Designing a minibinder against a DUF4488 protein

The target is a DUF4488 domain-containing protein from Chitinophagaceae.

Target sequence: MKSLITITIFCLFATIATAQKLTPNNLKVLEGAWVGTLTYLDYVSGKPFTMPANTTYQQSANNPNIYLRSIGYSTEPHANQKDSMIISCDGTMLDDYKIISKKQLANGILEIVSEKKGIDGNDNKPALMRRIFTITNNTFTNKKEVLFDGSDKWLLRHTYSFTKQ

Starting binder: MLEFKVEVRRKDGELHIAVYVKKGGRWKRVLKRIFPESEIETVAKLLAGVDPKLAEAVLNATDKPVRIRITAPPGRSPFWLLGLL

This is the structural model for those sequences.
């Protein structure tokens, strides 16, 4: 009798929810110099305040996952910084934020949403923090939003809005 | 002139900063941040632009809180950078 019950390999269809991932090339559009503004929620007044800002990005020659970054504030130069923006080796993190989505929108717009669970420093409350990058060849917006535990409303903390030089 | 009180301490290697503004004779907390050890020197550099005593307090922070009083003109908070880091 040749009807051996075929051992049905129970393939767990792990729906591989392919974790959203960045590659180094996804961010090459950021390379160069950018000028614009920072708008943030002033902690004392509770109202938006806008000031000049500029930034530069350069992919590291030694590690394509690292972008050397500068940020400058012409009206507050003591706040100027240089640091790095780092894509994790597996592409699932941008700095300490987990990549939630990467979308190519209409008209060549790249949108990257990343999140970090923790404590919102402004109010010292448990929260989900979200960064939203929106990038084209000549515009770059970086927003930070906060969702406090028990809230269904995102609070906008700040927006960088840049144009390529 | 607005009056601010900045409380600085280090707990479990992390830098804890709280900023209070005096309103109606009472201190109201307007910002609380926790920074990892790797960011402490950066925070101190940025706070040196506000007051050198704040930068010193950050660099020398222990588990015992230190409180620094700062005055500033009305308008934009001098501590805006702490909300961005």

All structures here are computed, and the effects on binding are estimates drawn from them, untested by experiment.

1. What does leucine in place of the binder's Val30 do? The modelled interaction is essentially unchanged, so the starting design remains the incumbent, the best so far and the basis for the next round. Both side chains rest against target Tyr43 from the binder's third strand, and the extra carbon seems to add nothing.

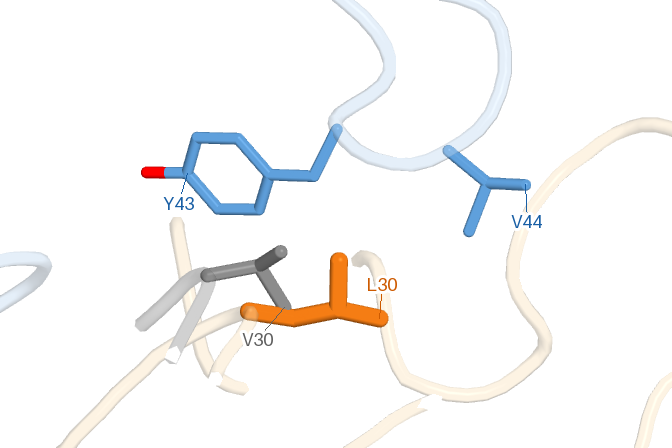
Leucine (orange) in place of Val30 (gray), with target Tyr43 and Val44 in blue. Here and below, any dashes link polar atoms that lie close in one sampled model; the text goes by what most predictions agree on, which may be fewer bonds.

2. What comes of arginine in place of Lys23, serine in place of Ala61 and proline in place of Leu81? The modelled interaction gets stronger, and all three swaps are kept. On the second strand, Arg23 hydrogen-bonds to the backbone of target Val44, which lysine only grazes. Loop position 61 has no lasting target contact either way, and Pro81 in the third helix gives up most of leucine's contact with target Ala79. Binder Val30 and Ser77 also settle against target Val44. That closer fit may help, but no swap can be credited alone.

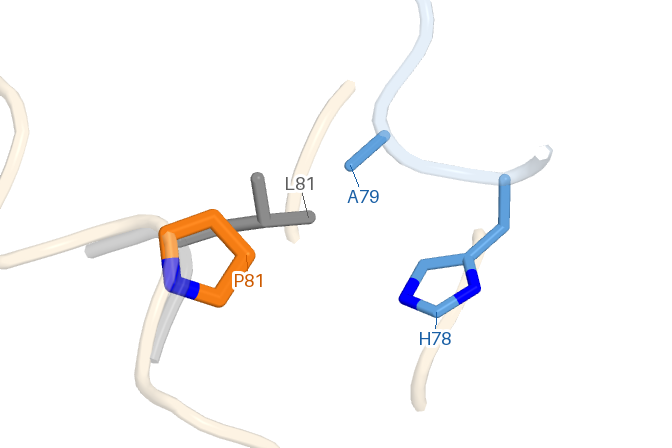
Proline in place of Leu81, with target His78 and Ala79.

3. How about asparagine in place of Val30? This strengthens the modelled interaction and becomes the incumbent. Valine leans on target Val44, whereas asparagine lies against target Tyr43 and hydrogen-bonds to its backbone. Nearby, binder Lys32 gains a backbone hydrogen bond with target Gly121. An amide probably suits this spot because it can satisfy exposed backbone, as neither valine nor leucine can.

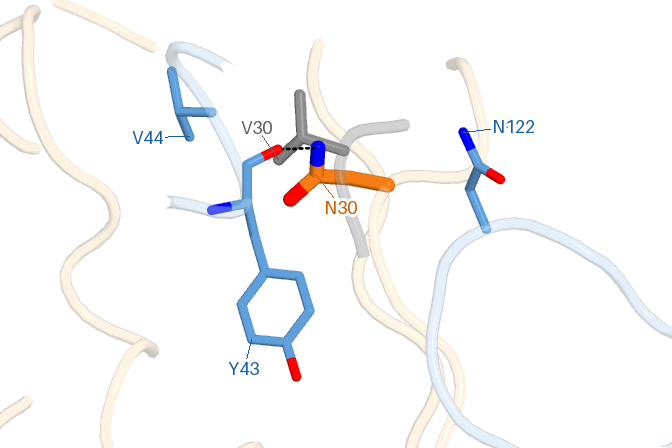
Asparagine in place of Val30, with target Tyr43, Val44 and Asn122.

4. What happens with methionine in place of Trp80? The modelled interaction gets far weaker, and the swap is dropped. From the third helix, tryptophan touches target Leu38, Tyr40, Met51, Tyr73, Glu76 and Ala79. With methionine, the binder cannot be placed reliably. A slender, flexible chain presumably cannot fill this largely hydrophobic site as the broad ring does.

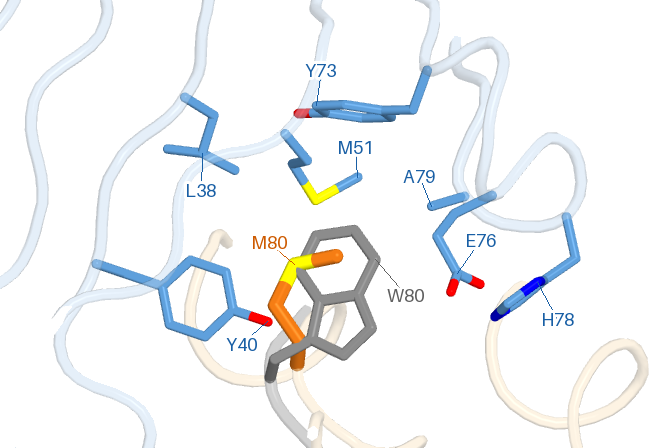
Methionine in place of Trp80, with target Leu38, Tyr40, Met51, Tyr73 and their neighbours.

5. What about alanine in place of Leu31, methionine in place of Gly75 and methionine in place of Leu84? Together they greatly weaken the modelled interaction, and none is kept. In the incumbent, Leu31 on the third strand meets target Tyr43, loop residue Gly75 skims target Asp42 and Ser45, and Leu84 in the third helix meets target Leu38 and His158. The variant's position on the target is uncertain, so its contacts cannot show which swap is responsible.

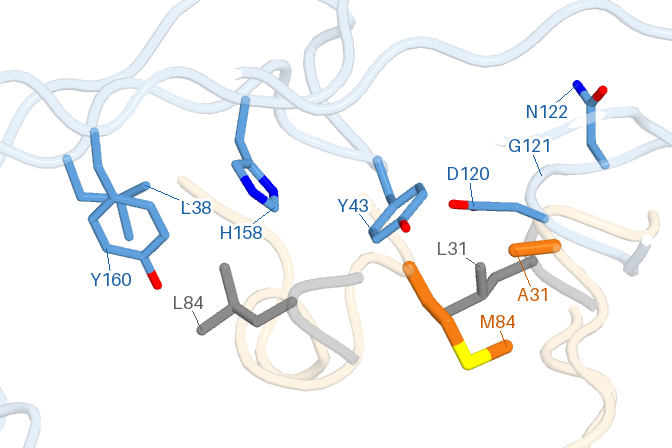
Methionine in place of Leu84 and alanine in place of Leu31, laid onto the earlier design's pose, with target Leu38, Tyr43, Asn122 and His158.

6. How does the binder fare with leucine in place of Asn30, alanine in place of Leu31 and phenylalanine in place of Gly83? Its modelled interaction is much weaker, so the incumbent stays. Leu30 still touches target Tyr43 but cannot bond to its backbone, and Ala31 leaves that tyrosine for target Asn122. In the third helix, Phe83 reaches both residues but lacks glycine's backbone hydrogen bond to target Lys144. The added nonpolar contact apparently cannot repay these losses, though each swap's share is unclear.

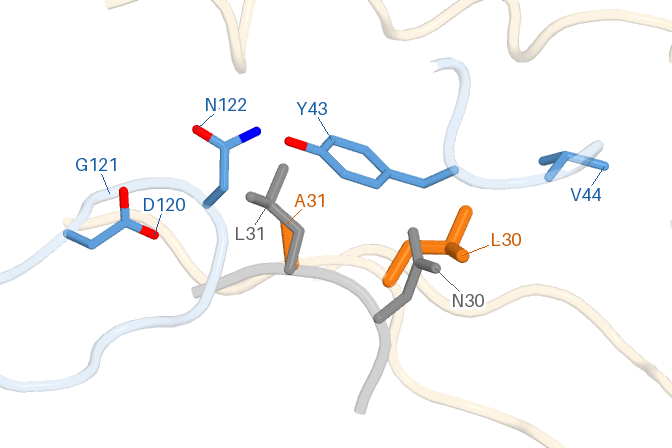
Leucine in place of Asn30 and alanine in place of Leu31, with target Tyr43, Val44 and Asp120 to Asn122.

7. And alanine in place of Gly83? The modelled interaction weakens, and glycine stays. Alanine touches target Tyr43, but the backbone bond to target Lys144 disappears, as it does with phenylalanine. Even a small side chain may keep this part of the helix from its favored position.

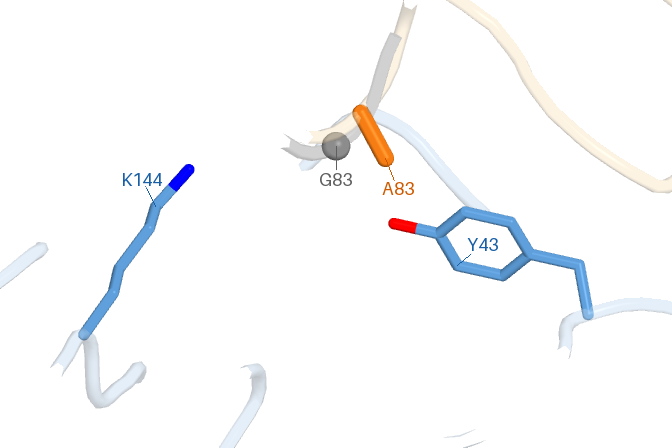
Alanine in place of Gly83, with target Tyr43 and Lys144.

8. What follows from leucine in place of Arg33, valine in place of Leu46 and histidine in place of Leu85? The result is a far weaker modelled interaction, and the set is discarded. On the third strand, Arg33 bonds to the backbone of target Ile119 and lies against Asp120, while leucine only meets target Gly121. In the first helix, Val46 loses leucine's hold on target Ala79 and Gln81. Terminal His85 gains a backbone bond to target Lys144, and arginine's like charge near that lysine is gone, but the losses seem to count for more.

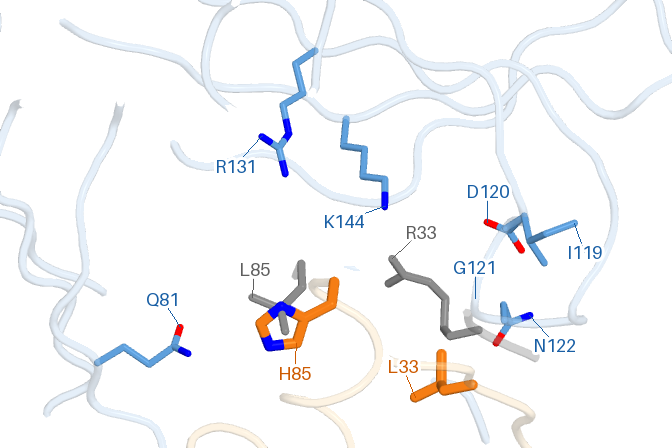
Leucine in place of Arg33 and histidine in place of Leu85, with target Gln81, Ile119 to Asn122, Arg131 and Lys144.

9. What is the effect of aspartate in place of Leu31? The modelled interaction weakens sharply, leaving the incumbent in place. Leucine's contact with target Tyr43 dwindles to glancing touches on target Tyr43, Gly121 and Asn122, and the binder shifts. A short, charged group is costly to strip of water and is probably a poor partner for the aromatic ring.

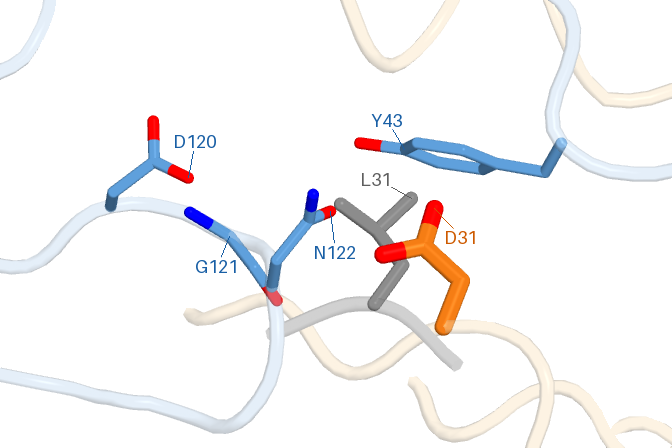
Aspartate in place of Leu31, with target Tyr43 and Asp120 to Asn122.

10. What does alanine in place of Leu31 do by itself? It makes the modelled interaction weaker and is not kept. Alanine meets target Asn122 instead of Tyr43, binder Asn30 also stops resting on that tyrosine, and binder Lys32 moves its backbone bond from target Gly121 to Asn122. Being nonpolar seems insufficient here without the length to reach the ring.

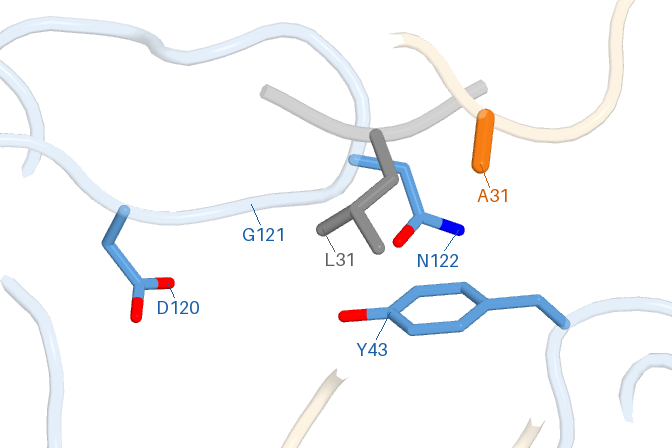
Alanine in place of Leu31, with target Tyr43 and Asp120 to Asn122.

11. How does arginine in place of Ser77 turn out? The modelled interaction becomes much weaker, so serine stays. This loop serine makes a backbone hydrogen bond to target Asp42 and sits against target Val44. Arginine trades those for a salt bridge with Asp42 and contact with target Phe49, while its binder neighbour Arg76 loses a hydrogen bond to target Tyr40. The bulk likely disturbs a closely fitted loop, despite the attractive charge.

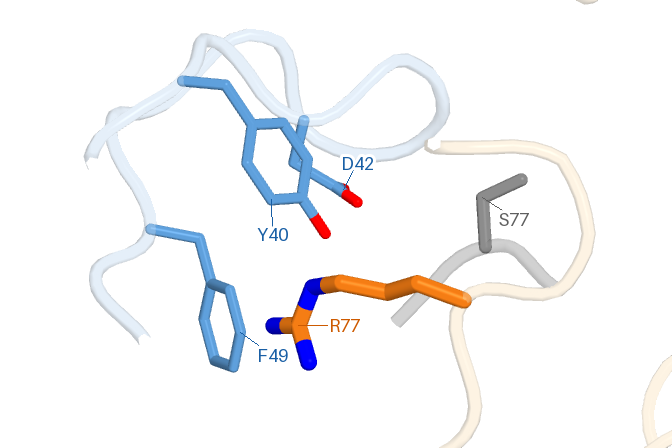
Arginine in place of Ser77, the old binder laid onto the new pose, with target Tyr40, Asp42 and Phe49.

12. What about alanine in place of Lys45? This round yields a stronger modelled interaction and a new incumbent. Neither residue at this first-helix position keeps contact with the target. Elsewhere, binder Asn30 eases off target Tyr43 while keeping its hydrogen bond, and binder Leu84 draws back from target His158. The contacts do not explain the gain.

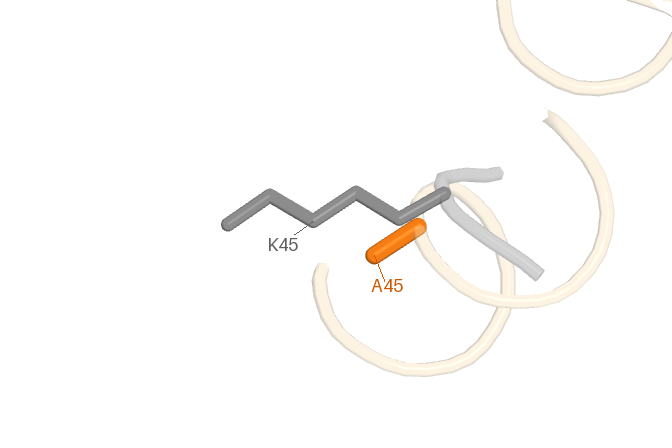
Alanine in place of Lys45, with no target residue near enough to draw.

13. What happens on going back to valine in place of Asn30? The modelled interaction gets far weaker, and asparagine is retained. Valine touches target Tyr43 but cannot hydrogen-bond to its backbone, and binder Arg33 loses its hold on target Ile119 and Asp120. This suggests that the amide's bond also helps align the rest of the strand.

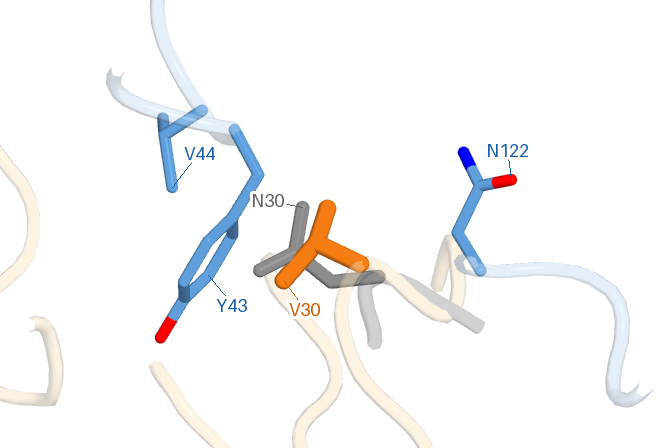
Valine in place of Asn30, with target Tyr43, Val44 and Asn122.

14. Where does methionine in place of Pro36 lead? It leads to a weaker modelled interaction, so proline stays. The loop proline only brushes target Asp96 and Lys116. Methionine makes fuller contact with Asp96, while binder Arg29 parts from target Asn122. A nonpolar chain probably gains little beside a carboxylate, and the loop may miss proline's stiffness.

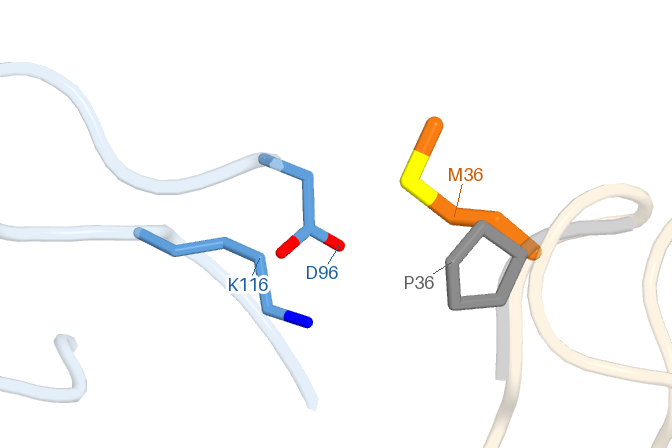
Methionine in place of Pro36, with target Asp96 and Lys116.

15. How does valine in place of Leu46 fare alone? The modelled interaction is greatly weakened, and the swap is rejected. Leucine spans target Ala79 and Gln81, whereas valine scarcely reaches Gln81. Binder Lys32 and Arg33 also lose contacts with target Ile119. Leucine's reach appears to matter, and valine's branching close to the backbone is less suited to a helix.

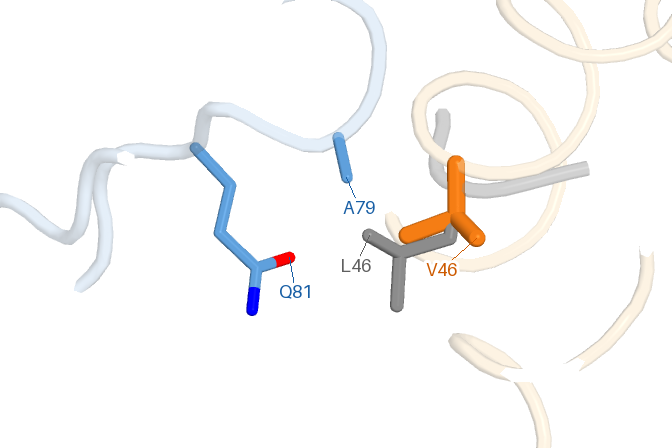
Valine in place of Leu46, with target Ala79 and Gln81.

16. What results from leucine in place of Phe4, serine in place of Arg33 and asparagine in place of Ser77? The modelled interaction ends up much weaker, and the incumbent stands. On the first strand, Leu4 loses phenylalanine's contact with target Val44. Ser33 bonds to the backbone of target Gly121, giving up arginine's bond to target Ile119 and salt bridge with Asp120. Asn77 only grazes target Asp42, Tyr43 and Val44, and binder Asn30 loses its hydrogen bond. Any of these losses could contribute.

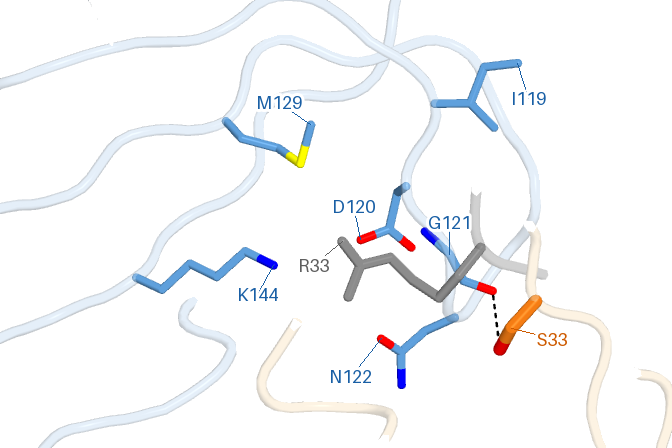
Serine in place of Arg33, with target Ile119 to Asn122, Met129 and Lys144.

17. What about lysine in place of Arg29, glutamine in place of Leu31 and isoleucine in place of Leu84? They weaken the modelled interaction and are set aside. On the third strand, Arg29 touches target Asn122 and hydrogen-bonds to Asn124, while lysine finds no lasting partner. Gln31 still meets target Tyr43, and Ile84 sits more closely on target Leu38 and His158. Losing arginine's broad hydrogen-bonding tip may matter, but this round does not isolate it.

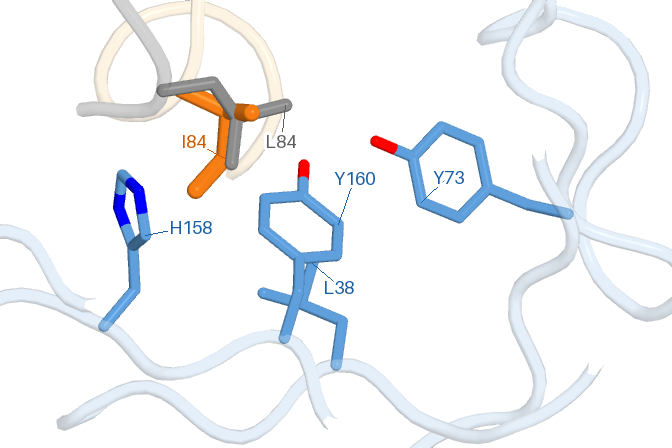
Isoleucine in place of Leu84, with target Leu38, Tyr73, His158 and Tyr160.

18. What does arginine in place of Trp80 do? The modelled interaction gets far weaker, and tryptophan stays. As with methionine, no dependable placement of the binder emerges. Although target Glu76 offers an opposite charge, the site lined by target Leu38, Tyr40, Met51 and Tyr73 appears to need a large, flat ring.

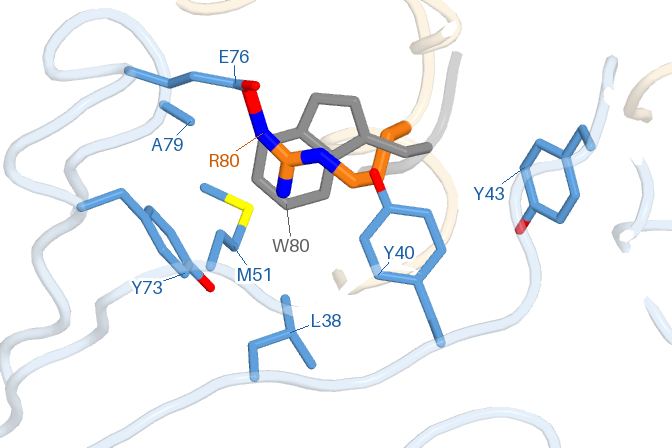
Arginine in place of Trp80, with target Leu38, Tyr40, Met51, Tyr73, Glu76 and their neighbours.

The best design overall comes from round 12, and its modelled interaction is far stronger than the starting binder's, with a confidently predicted interface. It carries arginine in place of Lys23, asparagine in place of Val30, alanine in place of Lys45, serine in place of Ala61 and proline in place of Leu81.

Final binder: MLEFKVEVRRKDGELHIAVYVKRGGRWKRNLKRIFPESEIETVAALLAGVDPKLAEAVLNSTDKPVRIRITAPPGRSPFWPLGLL

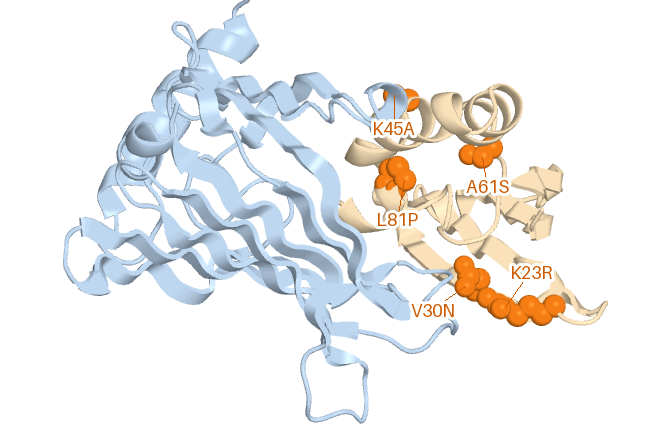
The final complex, with the target pale blue, the binder pale orange and side chains that differ from the start as orange spheres.

The predictions favor a binder with tryptophan at 80 filling the target's hydrophobic site around Tyr40 and Tyr73, leucine at 46 reaching target Ala79 and Gln81, and leucine at 31 against target Tyr43. Around these they favor hydrogen bonds involving backbone: asparagine at 30 to target Tyr43, a compact serine at 77 to target Asp42, and glycine at 83 to target Lys144. Binder arginines at 29 and 33 appear to suit the target loop from Ile119 to Asn124, though they are only changed alongside other residues. Binder Arg76, never swapped, bonds to target Tyr40 and Glu76.

The predictions disfavor flexible chains at binder position 80, shorter side chains at 31 or 46, negative charge at 31, nonpolar residues at 30, methionine at 36, and added bulk at 77 or 83, even when that bulk brings a new contact or salt bridge.